# Reading a Small Helical Binder Against a DUF6593 Domain

The target is a DUF6593 domain-containing protein from Penicillium.

Target sequence: MDSMITAQYFIKQSQFRHHYTVTLRGDRQLYHVHNSGFTPGKPDLTFHKSTDASGPIAGVVKFRHFSSDAEIGLGDPKQPKVKEILHKEGFFKTAHWFRMTVKDGAQTFTWKRTHSLGRGSEWYKLVEESTQSVVAVFSAGSLVKRNGNIDIYVPLGEQFYQMTLFTGIAVVEKSRRQRSSGAGAGGGGGAGC

Starting binder: MSEEEEREIGELFDRALRRLVARGDLEMINLVFSREDAAERDPSLRPELIRFKKRVIARVESQ

Predicted structure:
């Protein structure tokens, strides 16, 4: 028996406001992800359990101002169930990692960009660091013209699925913001993400 | 190799990889990512990576 997909999410990004829609197989929408760039006092991304921003909040992502780290909250931000930091590896590196307690104790998971031959393609793998096992893949592509998806291959529970989804979208949104600001344009092709 | 050939291989490979990911073929997924990591560390391996990716395309399309 081959490895099984234990969770799968389909992701679209809106063209002008860069909100995200997360759906499950069969087009059932799970989250509306509201993008609040430059709004003081609001998180950068708010994950709503519904088709729009009127639904209950499942979690938030907050990009820090003077750090490349992001704060990830699962559940209602008034009483979060989980709070973790998504850390960036070094200033010029593109890998991002978080720690999370799963069945066998605390583990470290790292999103790493993988290179594709296709132009505009973005692929990310989530690696569990103690085993170096790939536990998820995010086929981000060009979200403007293509749908992306996250496939998870380990049955580590709903909080892990949410953390994987929220951090995956956070990494993609950070990359998008860097491209929009031109901060990465002078770095050349090999320095991506 | 021409730019047009590289573009075509990249598009075909993205489709092949998308199929491997959707099937959960972790053995092939790990192999692909390992070869990409190796070529990133050692650019002299890029011709071998391209040949490998062509073999992956052919394998996936024959199934």
């Amino acid at each position: 028996m081959d490895s099984m997909i234990t969770a799968q999410y389909f992701i679209k990004q809106s063209q002008f406001r860069h909100h995200y829609t997360v759906t499950l197989r069969g087009d059932r929408q799970l989250y509306h992800v509201h993008n609040s760039g430059f709004t003081p006092g609001k998180p950068d991304l708010t994950f709503h359990k519904s088709t729009d921003a009127s639904g209950p909040i499942a979690g938030v992502v907050k990009f820090r101002h003077f750090s490349s780290d992001a704060e990830i909250g699962l559940g209602d931000p008034k009483q979060p169930k989980v709070k973790e930091i998504l850390h960036k590896e070094g200033f010029f590196k593109t890998a991002h990692w978080f720690r999370m307690t799963v069945k066998d104790g605390a583990q470290t998971f790292t999103w790493k960009r993988t290179h594709s031959l296709g132009r505009g393609s973005e692929w990310y793998k989530l690696v569990e660091e103690s085993t170096q096992s790939v536990v998820a893949v995010f086929s981000a592509g060009s979200l403007v013209k293509r749908n992306g998806n996250i496939d998870i291959y380990v049955p580590l529970g709903e909080q892990f699925y949410q953390m994987t989804l929220f951090t995956g979208i956070a990494v993609v949104e950070k990359s998008r913001r860097q491209r929009s600001s031109g901060a990465g344009a002078g770095g050349g092709g090999g320095a991506g993400c | 190799m021409s730019e047009e050939e590289e573009r075509e291989i990249g598009e075909l490979f993205d489709r092949a990889l998308r199929r491997l990911v959707a099937r959960g073929d972790l053995e092939m997924i790990n192999l692909v990512f390992s070869r990409e990591d190796a070529a990133e560390r050692d650019p002299s391996l890029r011709p071998e990576l391209i040949r490998f990716k062509k073999r992956v395309i052919a394998r996936v399309e024959s199934q």

All the binding effects and structures described here come from computation; none has been measured in an experiment.

## Helices 1 and 2 across the target's strands

Candidate 1 carried Arg18Lys + Leu26Phe + Asp37Tyr + Arg46Tyr. In the parent, the best design so far, Arg18 on helix 1 lay against the target's Trp123, with its charge near the like-charged Arg146. On helix 2, Leu26 packed against Ser3 and Tyr153, and Asp37 formed a salt bridge with Lys125. Arg46 on helix 3 only grazed Leu117. The outcome was a large predicted loss, so the parent stayed. The variant had no reliable placement, so its new contacts can't be read. Phenylalanine is bulkier than leucine and may have crowded position 26, though four edits came together.

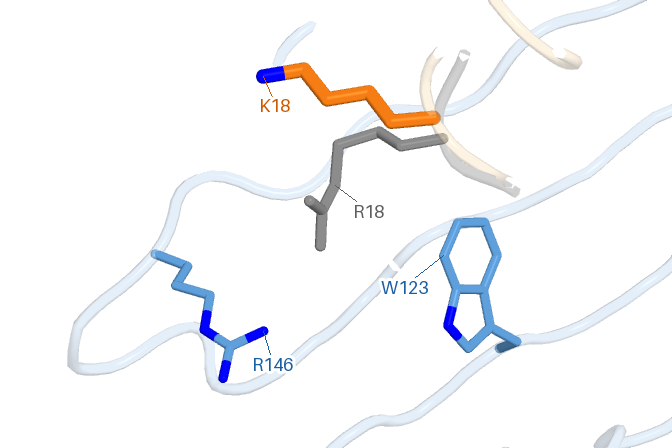
Arg18Lys beside the target's Trp123 and Arg146, with the old side chain gray, the new one orange and the target's residues blue, laid onto the parent's pose. Only one of the repeated predictions is pictured each time, with dashes for its possible hydrogen bonds; a bond that most other predictions lack is treated as absent in the text.

Candidate 2 combined Arg7Ala + Gly10Ala + Gly24Val. Arg7 on helix 1 sat near the target's Arg119, positive facing positive. Gly10, one turn on, lightly touched Leu117 and Gly118, while Gly24, in the loop between helices 1 and 2, brushed Ser3, Ile5 and Tyr153. This candidate scored far below the parent, which was kept. Again the modelled pose was too uncertain to show contacts. One possible reason is that a side chain at position 24 takes up room that glycine leaves free.

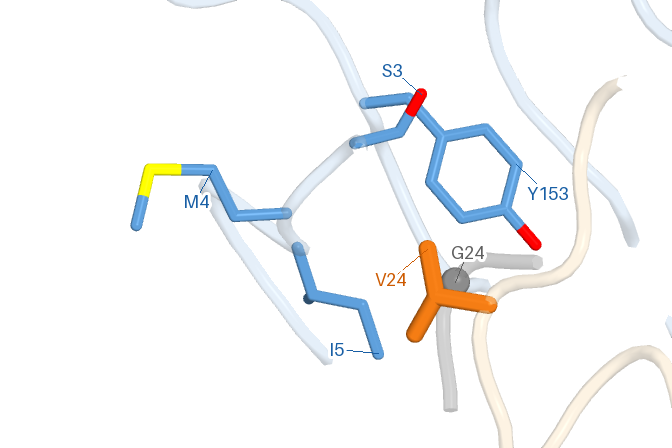
Gly24Val in the binder's loop, near the target's Ser3, Met4, Ile5 and Tyr153.

Candidate 3 brought Arg7Asp + Asn30Ile + Phe33Gln + Glu36Lys. Besides Arg7 near Arg119, the edits covered three helix 2 residues: Asn30 packed on Val134, Phe33 on Thr114, Lys125 and Val137, and Glu36 skimmed Thr114, His115 and Ser116. The predicted effect was strongly negative, and the parent was unchanged. No dependable contacts could be assigned to the new residues. Replacing the large nonpolar Phe33 with polar glutamine may have cost packing, but the set doesn't isolate it.

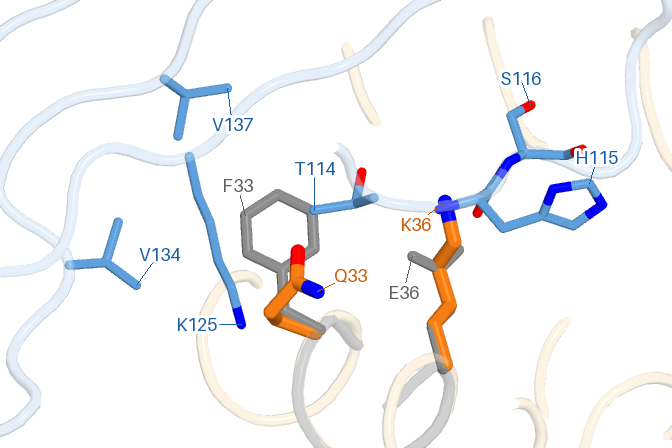
Phe33Gln and Glu36Lys laid onto the parent's pose, facing the target's Thr114, His115, Ser116, Lys125, Val134 and Val137.

Candidate 4 joined Arg7Asp + Arg18Trp + Val21Met + Phe33Tyr. Arg7, Arg18 and Phe33 had the contacts already described. Val21, near the end of helix 1, packed on Val137 and Asp151, and its backbone hydrogen-bonded to Tyr153. The candidate was predicted to weaken binding by a wide margin, so none of its edits went forward. With the pose unresolved, the new contacts remain unknown. Methionine is larger than valine, and the extra size may have fitted poorly at position 21.

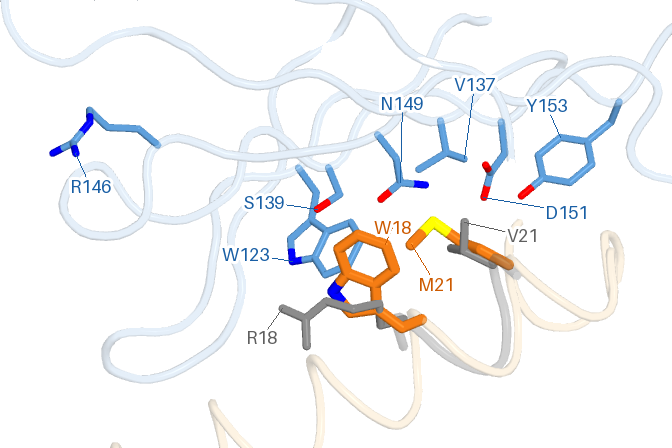
Val21Met and Arg18Trp on helix 1, near the target's Trp123, Val137, Asn149, Asp151 and Tyr153.

Candidate 5 held Glu3Ala + Leu17Gln + Asp37Glu. Glu3, near the start of helix 1, had no steady target contact; Leu17 packed on Trp123, and Asp37 held its salt bridge with Lys125. The prediction came out about level, and the parent stayed. Gln17 still packed on Trp123, but Glu37 lost its partner despite keeping the negative charge. Elsewhere, Phe33 dropped Val137, while Gly24 gained a backbone-to-backbone hydrogen bond with Ser3. These gains and losses may roughly cancel.

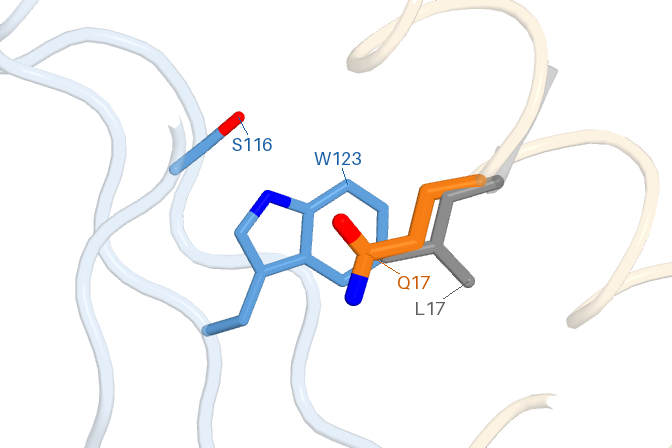
Leu17Gln against the target's Trp123, with Ser116 nearby.

## The Arg119 loop and the Trp123 strand

Candidate 6 introduced Glu6Ala + Arg7Glu + Leu17Met + Glu36Gln. Glu6 had no steady contact, Arg7 lay near like-charged Arg119, Leu17 packed on Trp123, and Glu36 skimmed Thr114, His115 and Ser116. It scored above the parent, a plain predicted gain, and all four edits were carried forward. Met17 kept the Trp123 packing, Gln36 hydrogen-bonded to Thr114, and Glu7 lightly touched Arg119. Asp37 lost its salt bridge with Lys125, however. Swapping a like charge for an opposite one beside Arg119 probably helped, though the edits weren't separated.

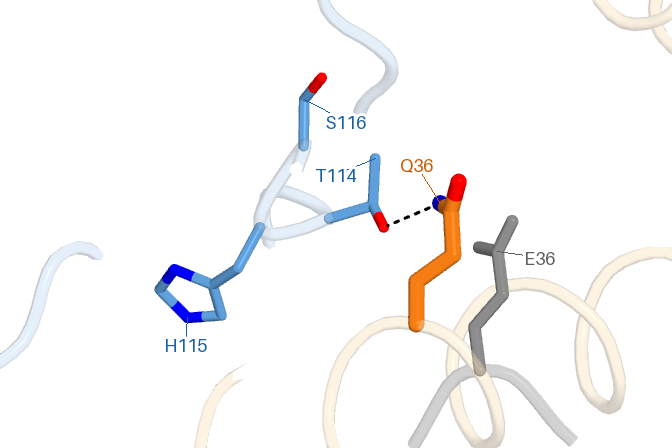
Glu36Gln on helix 2, near the target's Thr114, His115 and Ser116.

Candidate 7 tested Asp14Glu + Val21Ser + Leu26Ile on the new parent. Asp14 on helix 1 hydrogen-bonded to Ser121, including its backbone, and to Trp123. Val21 kept its earlier contacts, and Leu26 packed on Ser3, Val134 and Tyr153. There was no real predicted change, and the parent was retained. Glu14 kept its bonds to Ser121 and Trp123 but not the one to Ser121's backbone. Ser21 bonded to Asp151 and Tyr153, while Ile26 let go of Ser3. Isoleucine and leucine are similar in size and polarity, which may explain why position 26 accepted the swap.

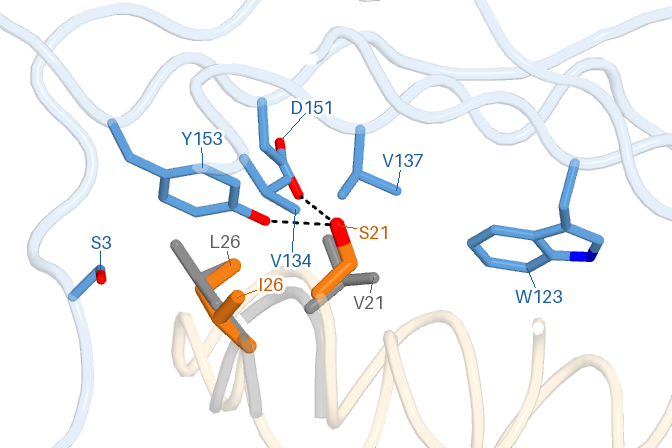
Val21Ser and Leu26Ile near the target's Ser3, Val134, Val137, Asp151 and Tyr153.

Candidate 8 contained Arg19Leu + Phe33Met + Lys53Leu. Neither Arg19 on helix 1 nor Lys53 on helix 3 had a steady target contact in the parent; Phe33 packed on Thr114, Trp123, Tyr124 and Lys125. The predicted effect was clearly positive, and these three edits joined the parent. Met33 kept all of that packing except Thr114, which Phe13 now reached. Glu7 gained packing on Gly118 and a hydrogen bond to Arg119's backbone. Leu19 and Leu53 still touched nothing steadily, so the contacts don't show which edit mattered.

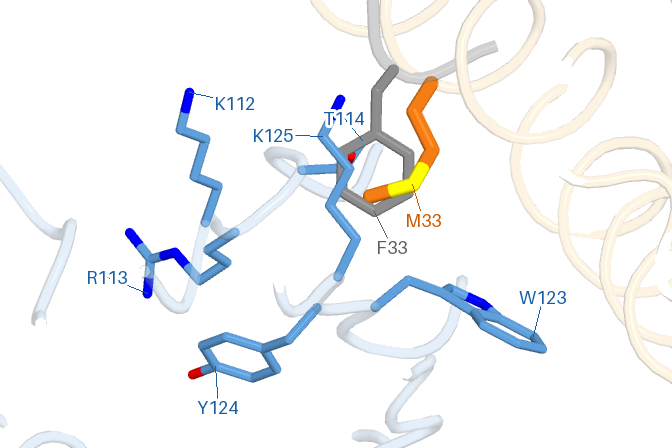
Phe33Met against the target's Thr114, Trp123, Tyr124 and Lys125.

Candidate 9 made Phe13Ala + Val21Thr + Asn30Ser. Phe13 on helix 1 packed on Thr114 and Trp123, Val21 on Val137 and Asp151, and Asn30 hydrogen-bonded to Lys125. The result was a predicted tie, leaving the parent in place. Ala13 lost its contacts and Thr21 lost Asp151, but Thr21 kept Val137 and the backbone bond to Tyr153. Ser30 still bonded to Lys125, probably because it too is small and polar. Glu7's salt bridge with Arg119 disappeared, so the contacts alone don't explain the tie.

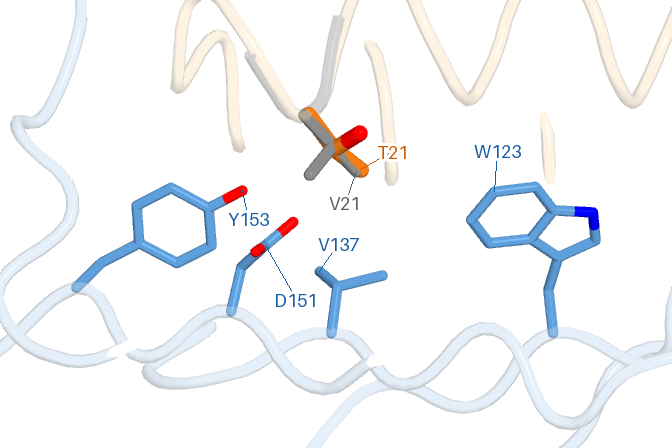
Val21Thr near the target's Val137, Asp151 and Tyr153.

## The helix 1–helix 2 loop and the Ser121 edge

Candidate 10 bore Glu7Arg + Gly24Phe + Arg46Phe. Glu7 packed on Gly118 and Arg119, with a salt bridge to Arg119 and a hydrogen bond to its backbone. Gly24 shared a backbone-to-backbone bond with Ser3, and Arg46 grazed Leu117. A large predicted loss followed, and the parent stood. Arg7 had no steady contact, Phe24 packed on Ser3 and Ile5 without the backbone bond, and Phe46 packed on Leu117. Val21 lost all its listed contacts. Restoring a positive charge near Arg119 is a likely contributor, but not an isolated one.

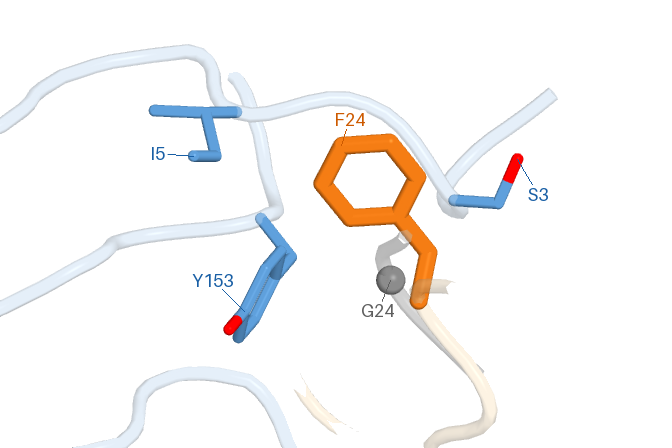
Gly24Phe in the loop, beside the target's Ser3, Ile5 and Tyr153.

Candidate 11 paired Ala6Ser + Glu7Ala with Asp14Met. Ala6 lightly touched Leu117 and Gly118, Glu7 held Arg119, and Asp14 packed on Gly120 and Ser121 while hydrogen-bonding to Ser121 and Trp123. The candidate scored level with the parent, which was kept. Ser6 behaved like Ala6, Ala7 only skimmed Gly118, and Met14 only grazed Trp123 and Arg146. So many polar contacts vanished without a predicted penalty that the contacts don't account for the result.

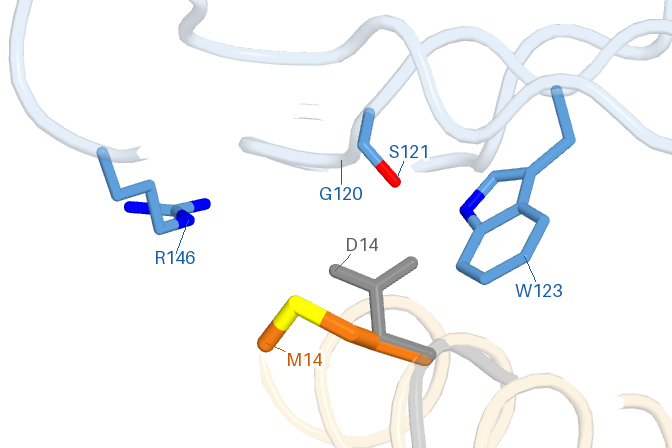
Asp14Met near the target's Gly120, Ser121, Trp123 and Arg146.

Candidate 12 featured Glu5Gln + Met33Phe + Glu40Ala. Glu5 on helix 1 had no steady contact, Met33 packed on Trp123, Tyr124 and Lys125, and Glu40 on helix 2 packed on His115 and Leu117. Predicted binding was essentially unchanged, and the parent remained. Phe33 regained Thr114, Ala40 kept only His115, and Asp37 gained a hydrogen bond to His115. Methionine and phenylalanine are both large and nonpolar, which may be why either serves at position 33.

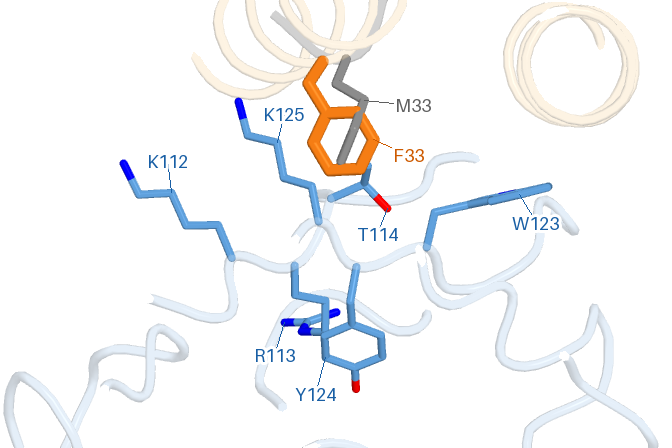
Met33Phe facing the target's Thr114, Trp123, Tyr124 and Lys125.

## Helix 1 and the target's first residues

Candidate 13 united Gly10Ala + Asp14Glu + Leu26Phe. Gly10 lightly touched Leu117 and Gly120, Asp14 held Ser121 and Trp123, and Leu26 packed on Ser3, Val134 and Tyr153. It scored far below the parent, so nothing was carried forward. The complex could not be placed with confidence, leaving no new contacts to compare. Added bulk at position 10, position 26 or both is a plausible cause.

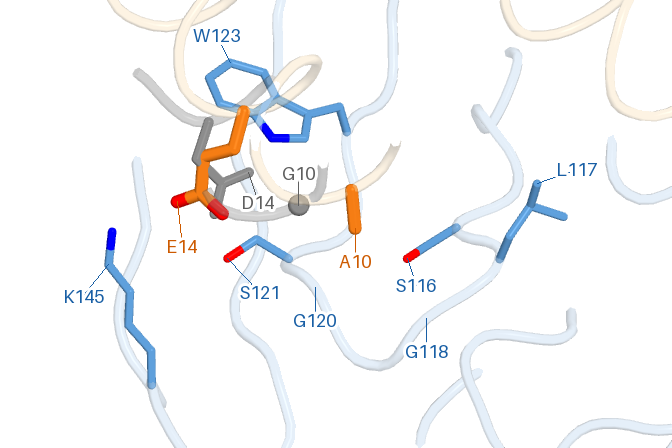
Asp14Glu and Gly10Ala on helix 1, near the target's Leu117, Gly120, Ser121 and Trp123.

Candidate 14 put together Ile9Trp + Val21Arg + Gly24Asn. Ile9 on helix 1 packed on Leu117, Val21 on Val137 and Asp151, and Gly24 held its backbone bond with Ser3. It was predicted to weaken binding, a plain loss, and the parent stayed. Trp9 merely grazed Leu117, Arg21 moved to Trp123 and Asn149, and Asn24 packed on Ile5 without the Ser3 bond. A large charged side chain probably suits the spot beside Val137 less well than valine.

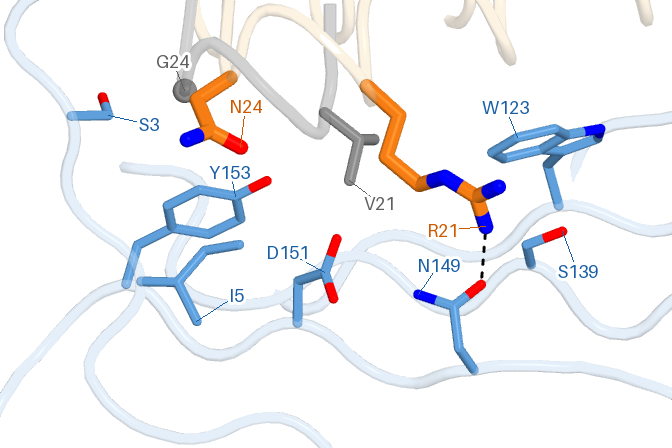
Val21Arg and Gly24Asn near the target's Ser3, Ile5, Trp123, Asn149 and Asp151.

Candidate 15 merged Met17Ala + Leu26Gln + Glu40Arg. Met17 packed on Trp123, Leu26 on Ser3, Val134 and Tyr153, and Glu40 on His115 and Leu117. The predicted loss was large, and the parent was kept. Ala17 still touched Trp123, Gln26 hydrogen-bonded to Ser3 and to Val134's backbone, and Arg40 bonded to His115's backbone. Asp14 lost its packing on Gly120 and Ser121. Alanine offers Trp123 less surface than methionine, which may have contributed.

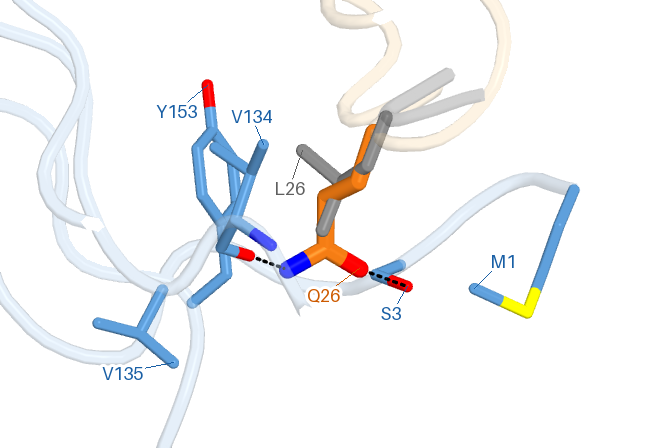
Leu26Gln near the target's Ser3, Val134 and Tyr153.

The best design overall was therefore the parent formed at candidate 8, with a large predicted gain over the starting design. It carries Glu6Ala, Arg7Glu, Leu17Met, Arg19Leu, Phe33Met, Glu36Gln and Lys53Leu.

Final binder: MSEEEAEEIGELFDRAMRLLVARGDLEMINLVMSRQDAAERDPSLRPELIRFLKRVIARVESQ

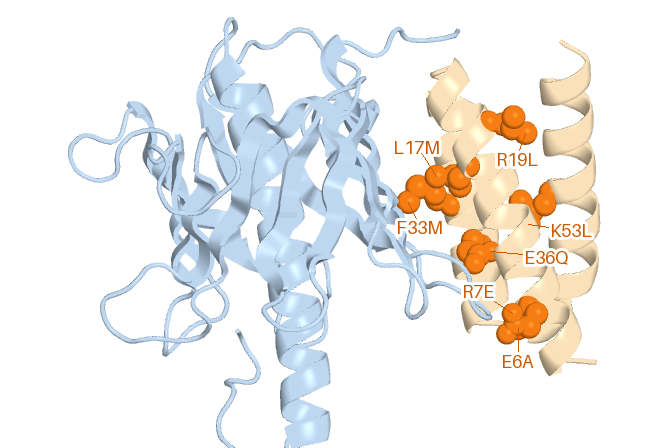
The whole final complex, with the target pale blue, the binder pale orange and the side chains that differ from the start shown as orange spheres.

## What this target wants from a binder

The predictions favor a negative charge at binder position 7, facing the target's Arg119. Arginine there appeared in a large loss, but alanine was tolerated in one mixture, so the salt bridge isn't proven essential.

Positions 17 and 33 favor sizeable side chains over Trp123 and its strand. Leucine, methionine and glutamine were all workable at 17; methionine and phenylalanine both served at 33.

At 21, keep the side chain small: valine, serine and threonine scored alike, while the sets with methionine or arginine lost. At 26, leucine or isoleucine suits Ser3, Val134 and Tyr153; both sets with phenylalanine and the one with glutamine lost heavily.

Glycine looks best at 24, where its backbone meets Ser3, because every set replacing it lost. Glycine at 10 is also the cautious choice. Position 14 seems more forgiving, since glutamate and methionine each appeared in a set that held level.

Because every candidate combined several edits, these are leanings, not isolated effects. Above all, the predictions advise against bulk at 24 and 26, and against a positive charge facing Arg119.